# Redesigning a nanobody against a PepSY domain-containing protein

The target is a PepSY domain-containing protein from Algoriphagus.

Target sequence: MLATGIAVTAPVVASTVKPAIEISQQEEKTQIKPDELPVPVKQRIAGDETVVNMPIAEAWQIKKEDGTYHYKVGFDNGTADKFWKTYDAEGNEIKE

Starting nanobody sequence: EVQLVESGGGLVQAGGSLRLSCVASGITLDDGWRAWYRQPPGNERDWVATIFGPIIVYADSVKGRFTVSRDNAKNTLYLQMNSLEPEDTATYYCWDISNLIWGQGTLVTVSS

The two are predicted to dock like this:
């Protein structure tokens, strides 16, 4: 890519159209510390008996294409796969 | 360096009480998201309680007997254990959920 920068002048519209459709379903994922979760999400997790007994192993902020954020939290259930839940910024669980 | 150090474990008779401490360094306790776990001899780690801000949640097996509190001036989380039973015998761990840090544990032995 860098070495032959000639493709720069190619019809960029065609290459953008198809990736844009797939990108509209793509999400920006950023790993965060659990402390960075919104307070409503933390409250939901602390009050959720199904996960409160599992340590949190990972937390992720996901920026959706419509500009909203989802938060994906991985709970250590003793396996490598972990138990995952997703929340919106208001602490509502999102079923995927 | 972030560290959690548990203390206050020991041998106690059934029906007795102990208070465990978890002192944090390298982080501020304030509204820290923390939990107490315990590992009975030969068993997996079991959840005991979680604290986050005003929210405190307990495992059913300890409700009414154990109380979590904190002293922000001492950067310390406490677990007050009352009406202890032999089944409470375990190594007790402090877990800082916010930073994913475990303490080293403190052993509690409850004799009948």
């Amino acid at each position: 890519m860098l070495a032959t920068g000639i493709a720069v002048t190619a019809p960029v519209v065609a290459s953008t159209v198809k990736p844009a459709i797939e990108i509209s379903q793509q999400e920006e994922k950023t790993q965060i510390k659990p402390d960075e979760l919104p307070v409503p999400v933390k409250q939901r997790i602390a009050g959720d008996e199904t996960v409160v007994n599992m340590p949190i192993a990972e937390a992720w902020q996901i920026k959706k294409e419509d500009g909203t954020y989802h938060y994906k939290v991985g709970f250590d259930n003793g396996t490598a796969d972990k138990f995952w839940k997703t929340y919106d910024a208001e602490g509502n669980e999102i079923k995927e | 360096e972030v560290q959690l150090v548990e203390s206050g474990g020991g041998l106690v008779q059934a029906g007795g009480s102990l208070r465990l401490s978890c002192v944090a360094s390298g982080i501020t306790l304030d509204d820290g998201w923390r939990a107490w776990y315990r590992q009975p001899p030969g068993n997996e780690r079991d959840w005991v309680a979680t604290i986050f801000g005003p929210i405190i949640v307990y495992a059913d097996s300890v409700k009414g007997r154990f109380t979590v509190s904190r002293d922000n001036a001492k950067n310390t989380l406490y677990l007050q254990m009352n009406s202890l039973e032999p089944e409470d015998t375990a190594t007790y761990y402090c877990w800082d959920i916010s930073n994913l840090i475990w303490g080293q544990g403190t052993l509690v032995t409850v004799s009948s």

The structures described here are computed models, and every statement about binding is a prediction drawn from them, not a measurement.

## Leucine in place of Gly53

Binding-wise, the variant with leucine in place of Gly53 is predicted to be much improved over the starting design. Residue 53 lies in CDR2 and has no steady target contact as either glycine or leucine. The changes appear elsewhere: binder Asp31 gained a salt bridge with target Lys42, Tyr37 a hydrogen bond to the backbone of target Asn53, and Thr50 a contact with target Val52. Ile97 lost its contact with target Pro34, and Asn99 its hydrogen bond to target Lys33. Any benefit from leucine is therefore probably indirect, and the contacts do not show how it arises. Leu53 was carried forward.

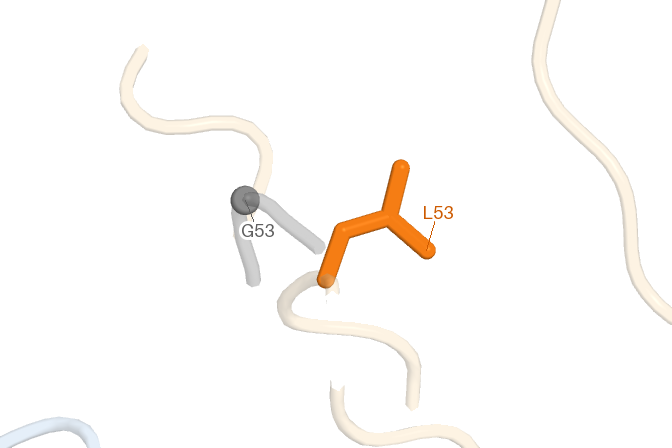
Close-up of leucine in place of Gly53, with the old side chain in gray and the new one in orange; target residues would be blue, but none is close enough to be drawn. These views use one predicted model apiece and draw its polar contacts as dashes; only those that persist from model to model count as bonds in the text.

## Aspartate in place of Ser98

The binder bearing aspartate in place of Ser98 is predicted to engage the target much more tightly than the previous lead does. This CDR3 residue already lay against target Asp35 and shared a backbone-to-backbone hydrogen bond with it. Both features remained, and the new side chain added a salt bridge with target Lys42, while Asp31 gave up its own. The negative charge probably helps by pairing with that lysine, even though it also sits near the like-charged Asp35. Asp98 joined Leu53 in the current lead.

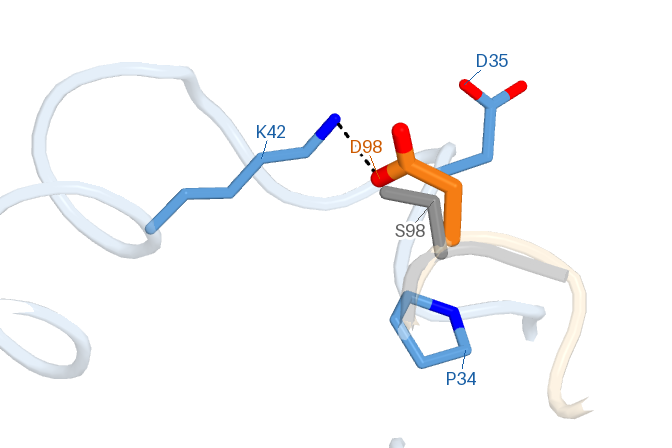
Close-up of aspartate in place of Ser98, with target residues Pro34, Asp35 and Lys42.

## Arginine in place of Phe52

The engagement of the variant with arginine in place of Phe52 likely fades, and by a large margin. In the current lead, Phe52 of CDR2 rests against target Val39, Lys42 and Gln43. The model gives no dependable placement for the arginine, so no replacement contacts can be read from it. A likely reason is charge: arginine gives up an aromatic surface and brings a positive group near the positive Lys42. Phe52 was kept.

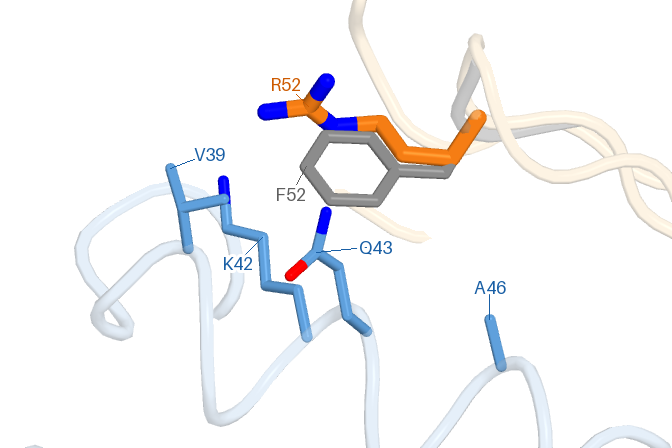
Close-up of arginine in place of Phe52, with target residues Val39, Lys42, Gln43 and Ala46.

## Alanine in place of Thr50, tyrosine in place of Phe52, phenylalanine in place of Leu100

This triple variant was evaluated for its effect on binding to the target, and the predicted call is strongly unfavorable. In the current lead, Thr50 of CDR2 makes only a marginal contact with target Val52, Phe52 covers Val39, Lys42 and Gln43, and Leu100 of CDR3 sits against Pro34 and Ile56. None of the three replacements has a trustworthy modeled position. The contacts therefore cannot explain the loss, nor can it be assigned to any one substitution. The lead stayed unchanged.

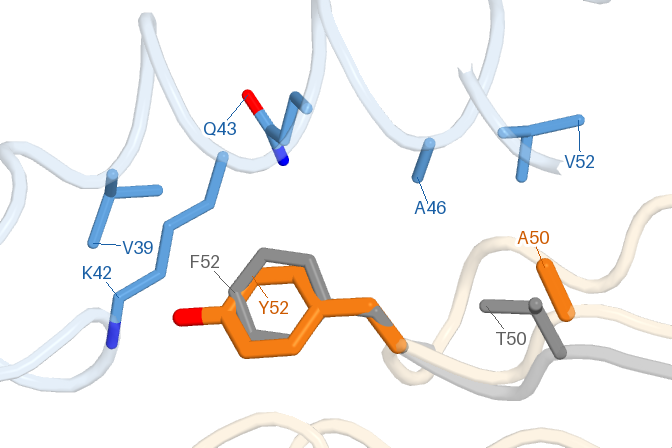
Close-up of tyrosine in place of Phe52 and alanine in place of Thr50, with target residues Val39, Lys42, Gln43, Ala46 and Val52.

## Histidine in place of Asp98

Binding-wise, the variant with histidine in place of Asp98 is predicted to be severely impaired. Asp98 had supplied the salt bridge with target Lys42, along with the backbone hydrogen bond to Asp35. The histidine could not be placed reliably, so its own contacts are unknown. The loss of a negative charge facing Lys42 is a plausible cause, and here a single substitution accounts for the whole change. Asp98 was retained.

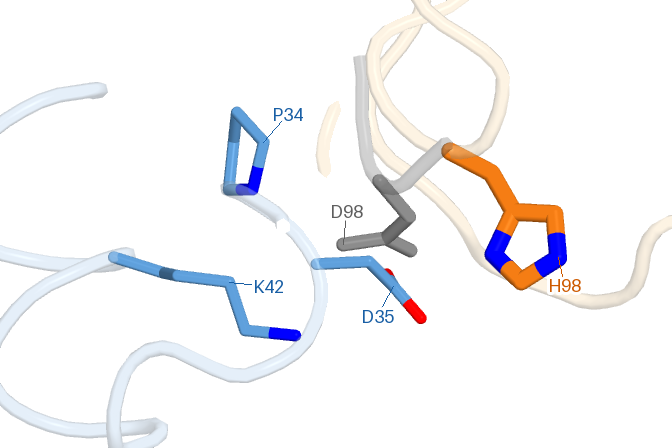
Close-up of histidine in place of Asp98, with target residues Pro34, Asp35 and Lys42.

## Valine in place of Leu100

The binder bearing valine in place of Leu100 is predicted to engage the target far less tightly than the current lead does. Leucine at this CDR3 position touches target Pro34 and Ile56, whereas valine keeps only the Pro34 contact. Nearby, Trp95 also lost its contact with Ile56. Valine is smaller and offers less greasy surface, which may be part of the reason, although so large a predicted drop seems more than these few contacts explain. Leu100 stayed.

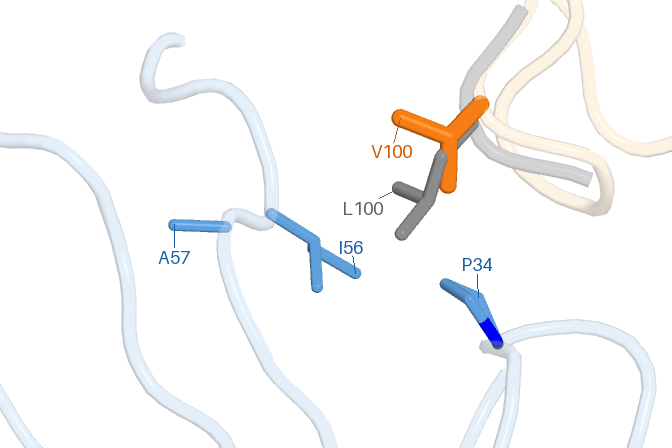
Close-up of valine in place of Leu100, with target residues Pro34, Ile56 and Ala57.

## Serine in place of Asp98, arginine in place of Asn99, tyrosine in place of Leu100

The engagement of this triple variant likely fades, again by a large margin. All three residues are in CDR3. Serine still lies against target Asp35 but loses both the backbone hydrogen bond to it and the salt bridge with Lys42. Arg99 forms a salt bridge with Asp35, where Asn99 had only grazed Lys33, and Tyr100 keeps the contacts with Pro34 and Ile56. Asp31 recovers a salt bridge with Lys42, but Trp95 loses Ile56 and Trp102 loses Pro55. Removing the charge at position 98 may contribute, though the three effects cannot be separated. The lead was not replaced.

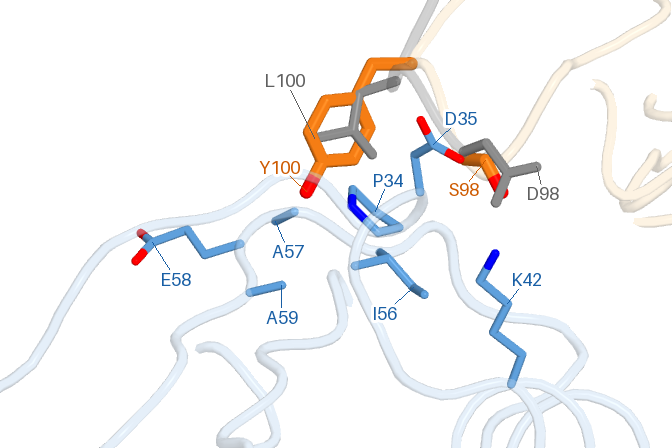
Close-up of tyrosine in place of Leu100 and serine in place of Asp98, with target residues Pro34, Asp35, Lys42, Ile56, Ala57, Glu58 and Ala59.

## Leucine in place of Val57, glutamate in place of Asp98, alanine in place of Leu100

This combination was evaluated for its effect on binding to the target, and the predicted call is strongly unfavorable. Val57 of CDR2 had only slight contact with target Ala46 and Val52, while Asp98 and Leu100 held their places against Asp35, Lys42, Pro34 and Ile56. No replacement is confidently placed. Glutamate keeps the negative charge but is longer, and alanine removes most of the greasy side chain at position 100; either could matter, and the trial does not say which. The lead stood.

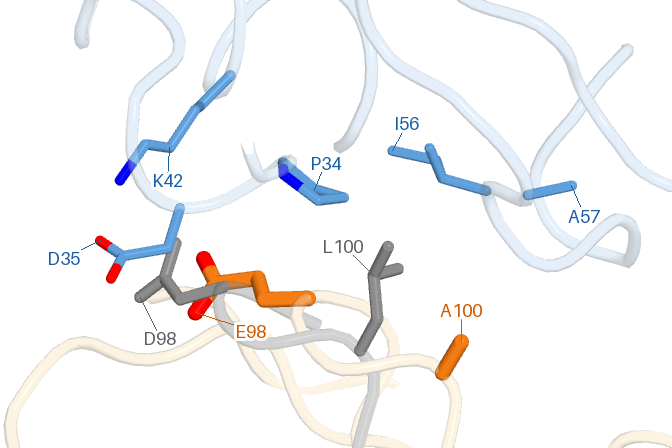
Close-up of glutamate in place of Asp98 and alanine in place of Leu100, with target residues Pro34, Asp35, Lys42, Ile56 and Ala57.

## Methionine in place of Trp33, threonine in place of Ile56, lysine in place of Val57, asparagine in place of Ile97

Binding-wise, this quadruple variant is predicted to be improved, by a plain margin. In CDR1, Trp33 had touched target Pro34, Lys42, Ile45 and Ile56; Met33 keeps only Lys42 and Ile45. In CDR2, binder residue 56 makes no steady contact either way, and Lys57 now sits against target Gly47. In CDR3, Asn97 forms a hydrogen bond to the backbone of target Ile56, where Ile97 had made only light contact. Phe52 also reached Ala46, and Trp95 lost Ile56. The polar Asn97 probably suits exposed backbone better than isoleucine did, but the gain belongs to the set. All four substitutions were carried forward.

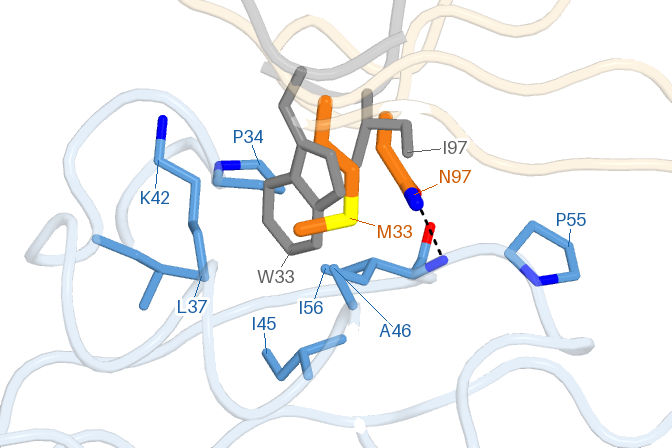
Close-up of methionine in place of Trp33 and asparagine in place of Ile97, with target residues Pro34, Leu37, Lys42, Ile45, Ala46, Pro55 and Ile56.

## Tyrosine in place of Phe52, leucine in place of Ile55, arginine in place of Lys57, isoleucine in place of Leu100

The binder bearing these four substitutions is predicted to engage the target about as tightly as the current lead does. Tyr52 keeps target Lys42, Gln43 and Ala46 but loses Val39. Leu55, also in CDR2, retains the same contacts with Gln43 and Ala46. Arg57 adds hydrogen bonds to the backbone of Ala46 and Gly47, a salt bridge with Glu49 and contact with Val52. Ile100 keeps Pro34 but not Ile56. The gains around arginine may offset losses elsewhere, though this set cannot prove it. With no predicted advantage, none was adopted.

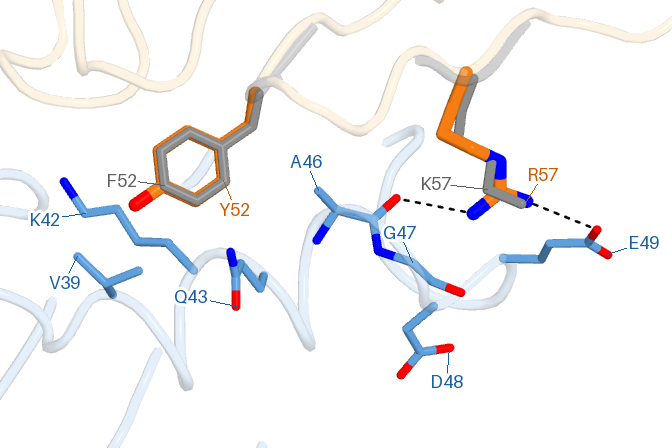
Close-up of tyrosine in place of Phe52 and arginine in place of Lys57, with target residues Val39, Lys42, Gln43, Ala46, Gly47, Asp48 and Glu49.

## Isoleucine in place of Leu29

The engagement of the variant with isoleucine in place of Leu29 likely remains steady. This CDR1 residue has no steady contact with the target before or after the change. The two side chains are also similar in size and greasiness, which probably explains the small effect. Leu29 was left in place.

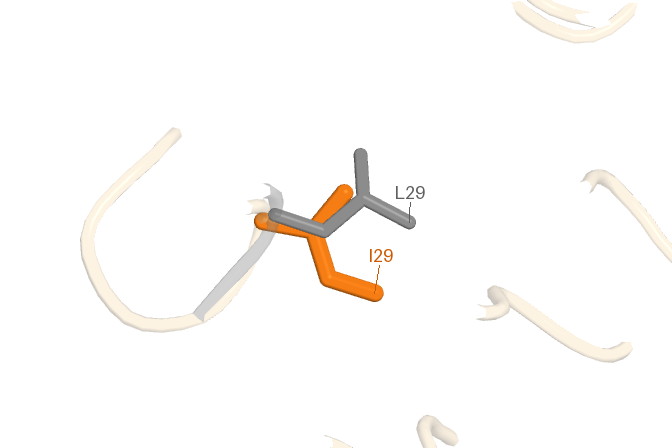
Close-up of isoleucine in place of Leu29, with no target residue close enough to be drawn.

## Isoleucine in place of Phe52, threonine in place of Lys57, threonine in place of Asn97, threonine in place of Asp98

This quadruple variant was evaluated for its effect on binding to the target, and the predicted call is strongly unfavorable. Ile52 touches only target Lys42, where Phe52 had also covered Val39, Gln43 and Ala46. Thr57 gives up Gly47 for faint contact with Ala46 and Val52. Thr97 loses the hydrogen bond to the Ile56 backbone, and Thr98 still bonds to Asp35 but has no salt bridge with Lys42. Met33, Asn99 and Leu100 each lost a contact too. The missing aromatic surface and negative charge are plausible contributors, with no way to rank them. The lead remained.

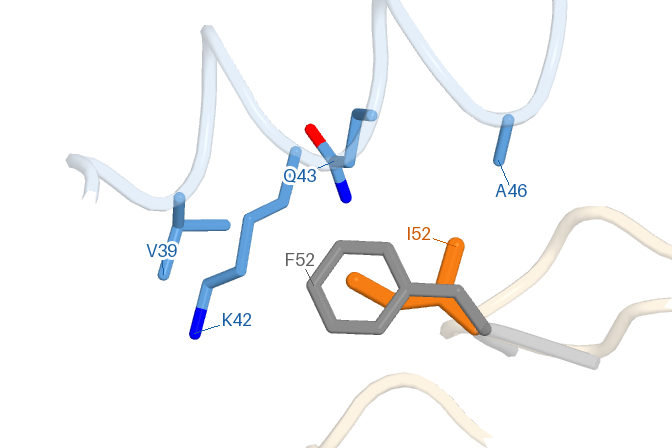
Close-up of isoleucine in place of Phe52, with target residues Val39, Lys42, Gln43 and Ala46.

## Alanine in place of Thr28, leucine in place of Gly32, leucine in place of Thr56, lysine in place of Leu100

Binding-wise, this quadruple variant is predicted to be severely impaired. Residues 28 and 32 in CDR1 and 56 in CDR2 make no steady target contact before or after. Lys100 keeps target Pro34, loses Ile56, and gains contact with Ala57 plus a hydrogen bond to its backbone. On contacts alone, the size of the drop is unexplained. A charged side chain may fit poorly where leucine had met greasy neighbors, but the combination leaves that open. The lead was unchanged.

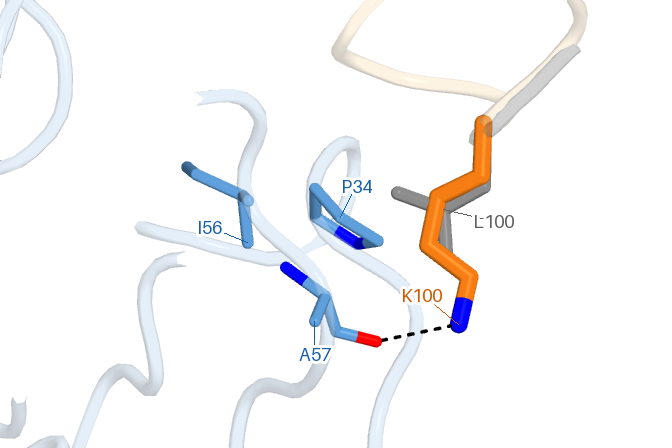
Close-up of lysine in place of Leu100, with target residues Pro34, Ile56 and Ala57.

## Alanine in place of Thr28

The binder bearing alanine in place of Thr28 is predicted to engage the target about as tightly as the current lead does. Tested alone, this CDR1 change again shows no steady target contact on either side of the swap. Its distance from the interface probably accounts for the flat result, and it makes Thr28 an unlikely source of the preceding variant's loss. Thr28 was kept.

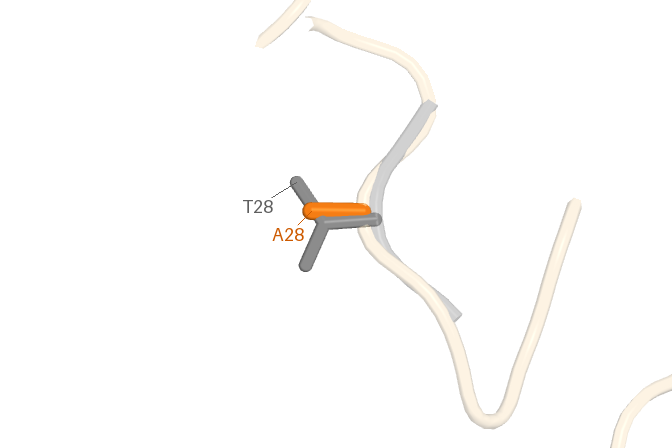
Close-up of alanine in place of Thr28, with no target residue close enough to be drawn.

## Serine in place of Phe52, valine in place of Lys57, glutamate in place of Asn99

The engagement of this triple variant likely fades, by a large margin. Ser52 only grazes target Lys42 and Ala46, a fraction of what Phe52 covered. Val57 loses Gly47 and lightly meets Ala46 and Val52. Glu99 exchanges a hydrogen bond with Lys33 for a salt bridge, but brings its negative charge close to target Asp35. Tyr37 gained contact with target Asn53. Serine's small, polar side chain is a likely weakness at position 52, though the other two changes may share the blame. None was kept.

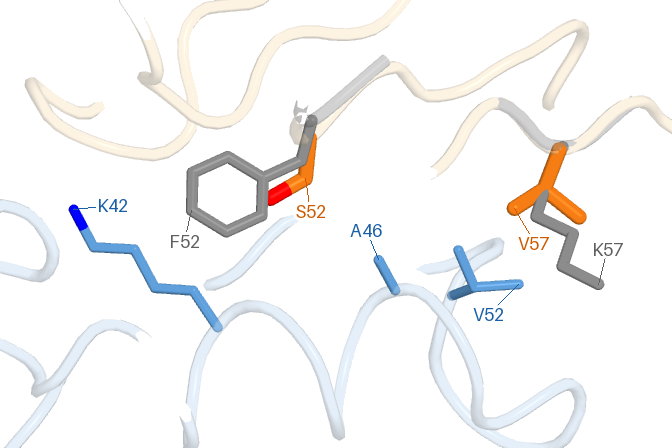
Close-up of serine in place of Phe52 and valine in place of Lys57, with the old binder laid onto the new pose and target residues Lys42, Ala46 and Val52.

## Leucine in place of Gly32, phenylalanine in place of Met33, leucine in place of Arg34

This triple variant was evaluated for its effect on binding to the target, and the predicted call is favorable, by a plain margin. All three residues are in CDR1, but only position 33 meets the target. Met33 had touched target Lys42 and Ile45; Phe33 keeps both and adds Ala46 and Ile56. Tyr37 gained contact with target Asn53, while Leu100 lost Ile56. The broader aromatic side chain probably helps cover this greasy patch, although Leu32 and Leu34 could contribute indirectly. All three substitutions entered the current lead.

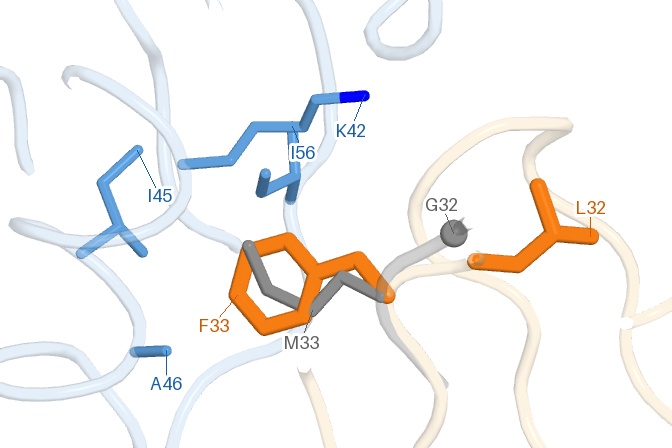
Close-up of phenylalanine in place of Met33 and leucine in place of Gly32, with target residues Lys42, Ile45, Ala46 and Ile56.

## Tyrosine in place of Phe52, glycine in place of Lys57, lysine in place of Asp98

Binding-wise, this triple variant is predicted to be severely impaired. Tyr52 keeps target Lys42 and Gln43 but loses Val39 and Ala46, and Gly57 makes no steady contact where Lys57 had met Gly47. Lys98 still touches Asp35, but the backbone hydrogen bond and the salt bridge with Lys42 are gone. Asp31 picks up a salt bridge with Lys42, while Asn99 loses its hydrogen bond to Lys33. Placing a positive charge near Lys42 is a plausible problem, though not an isolated one. The lead was retained.

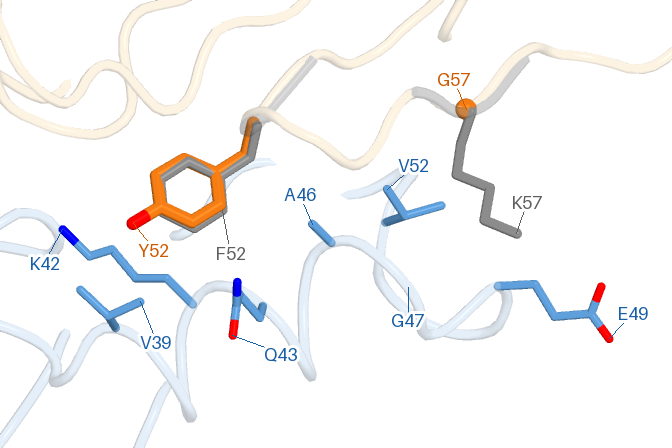
Close-up of tyrosine in place of Phe52 and glycine in place of Lys57, with target residues Val39, Lys42, Gln43, Ala46, Gly47, Glu49 and Val52.

## The best design

The best design overall is the variant that introduced Leu32, Phe33 and Leu34, on top of Leu53, Thr56, Lys57, Asn97 and Asp98. It is predicted to bind far better than the starting nanobody.

Final nanobody sequence: EVQLVESGGGLVQAGGSLRLSCVASGITLDDLFLAWYRQPPGNERDWVATIFLPITKYADSVKGRFTVSRDNAKNTLYLQMNSLEPEDTATYYCWDNDNLIWGQGTLVTVSS

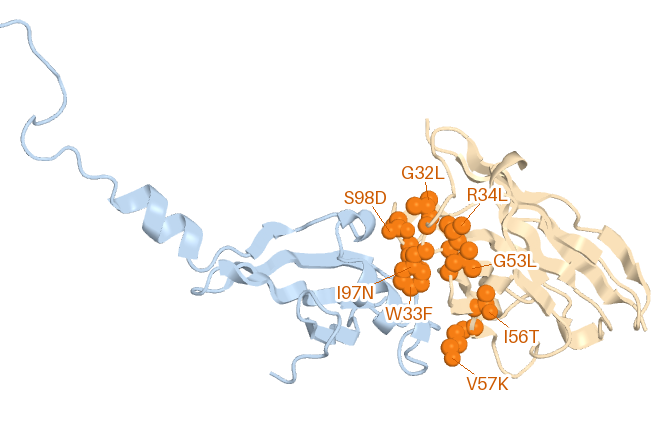
The whole final complex, with the target in pale blue, the binder in pale orange, and the side chains that differ from the start as orange spheres.

## What this target wants from a binder

The predictions favor a greasy, aromatic core flanked by well-placed polar groups. At position 52, phenylalanine is the safest choice, covering target Val39, Lys42, Gln43 and Ala46. Arginine failed there on its own; isoleucine and serine appeared only in losing combinations, and tyrosine was tolerated in one set but not in two others. At position 33, phenylalanine is favored against Lys42, Ile45, Ala46 and Ile56, though it arrived with two other changes.

Position 98 favors aspartate, which pairs with target Lys42 while its backbone bonds to Asp35. Histidine alone was predicted to be much worse, and no combination that replaced this aspartate held up. Position 100 favors leucine against Pro34. Valine alone was costly, isoleucine passed within a neutral set, and aromatic, tiny or charged replacements occurred only in losing sets.

Asparagine looks suitable at position 97, where it bonds to the Ile56 backbone, and at 99, where it reaches Lys33, but neither was tested alone. Position 57 accepts lysine, and perhaps arginine. Tyr37, Trp47 and Trp95 also line the modeled interface, against target residues Val52, Asn53 and Pro55, but were never varied, so their importance is untested.

Away from the contacts, Leu53 brought a large predicted gain, while changes at 28 and 29 did little. The predictions therefore advise against placing positive charge near Lys42, shrinking the greasy contacts at 52 and 100, or assuming that a residue without target contact cannot matter.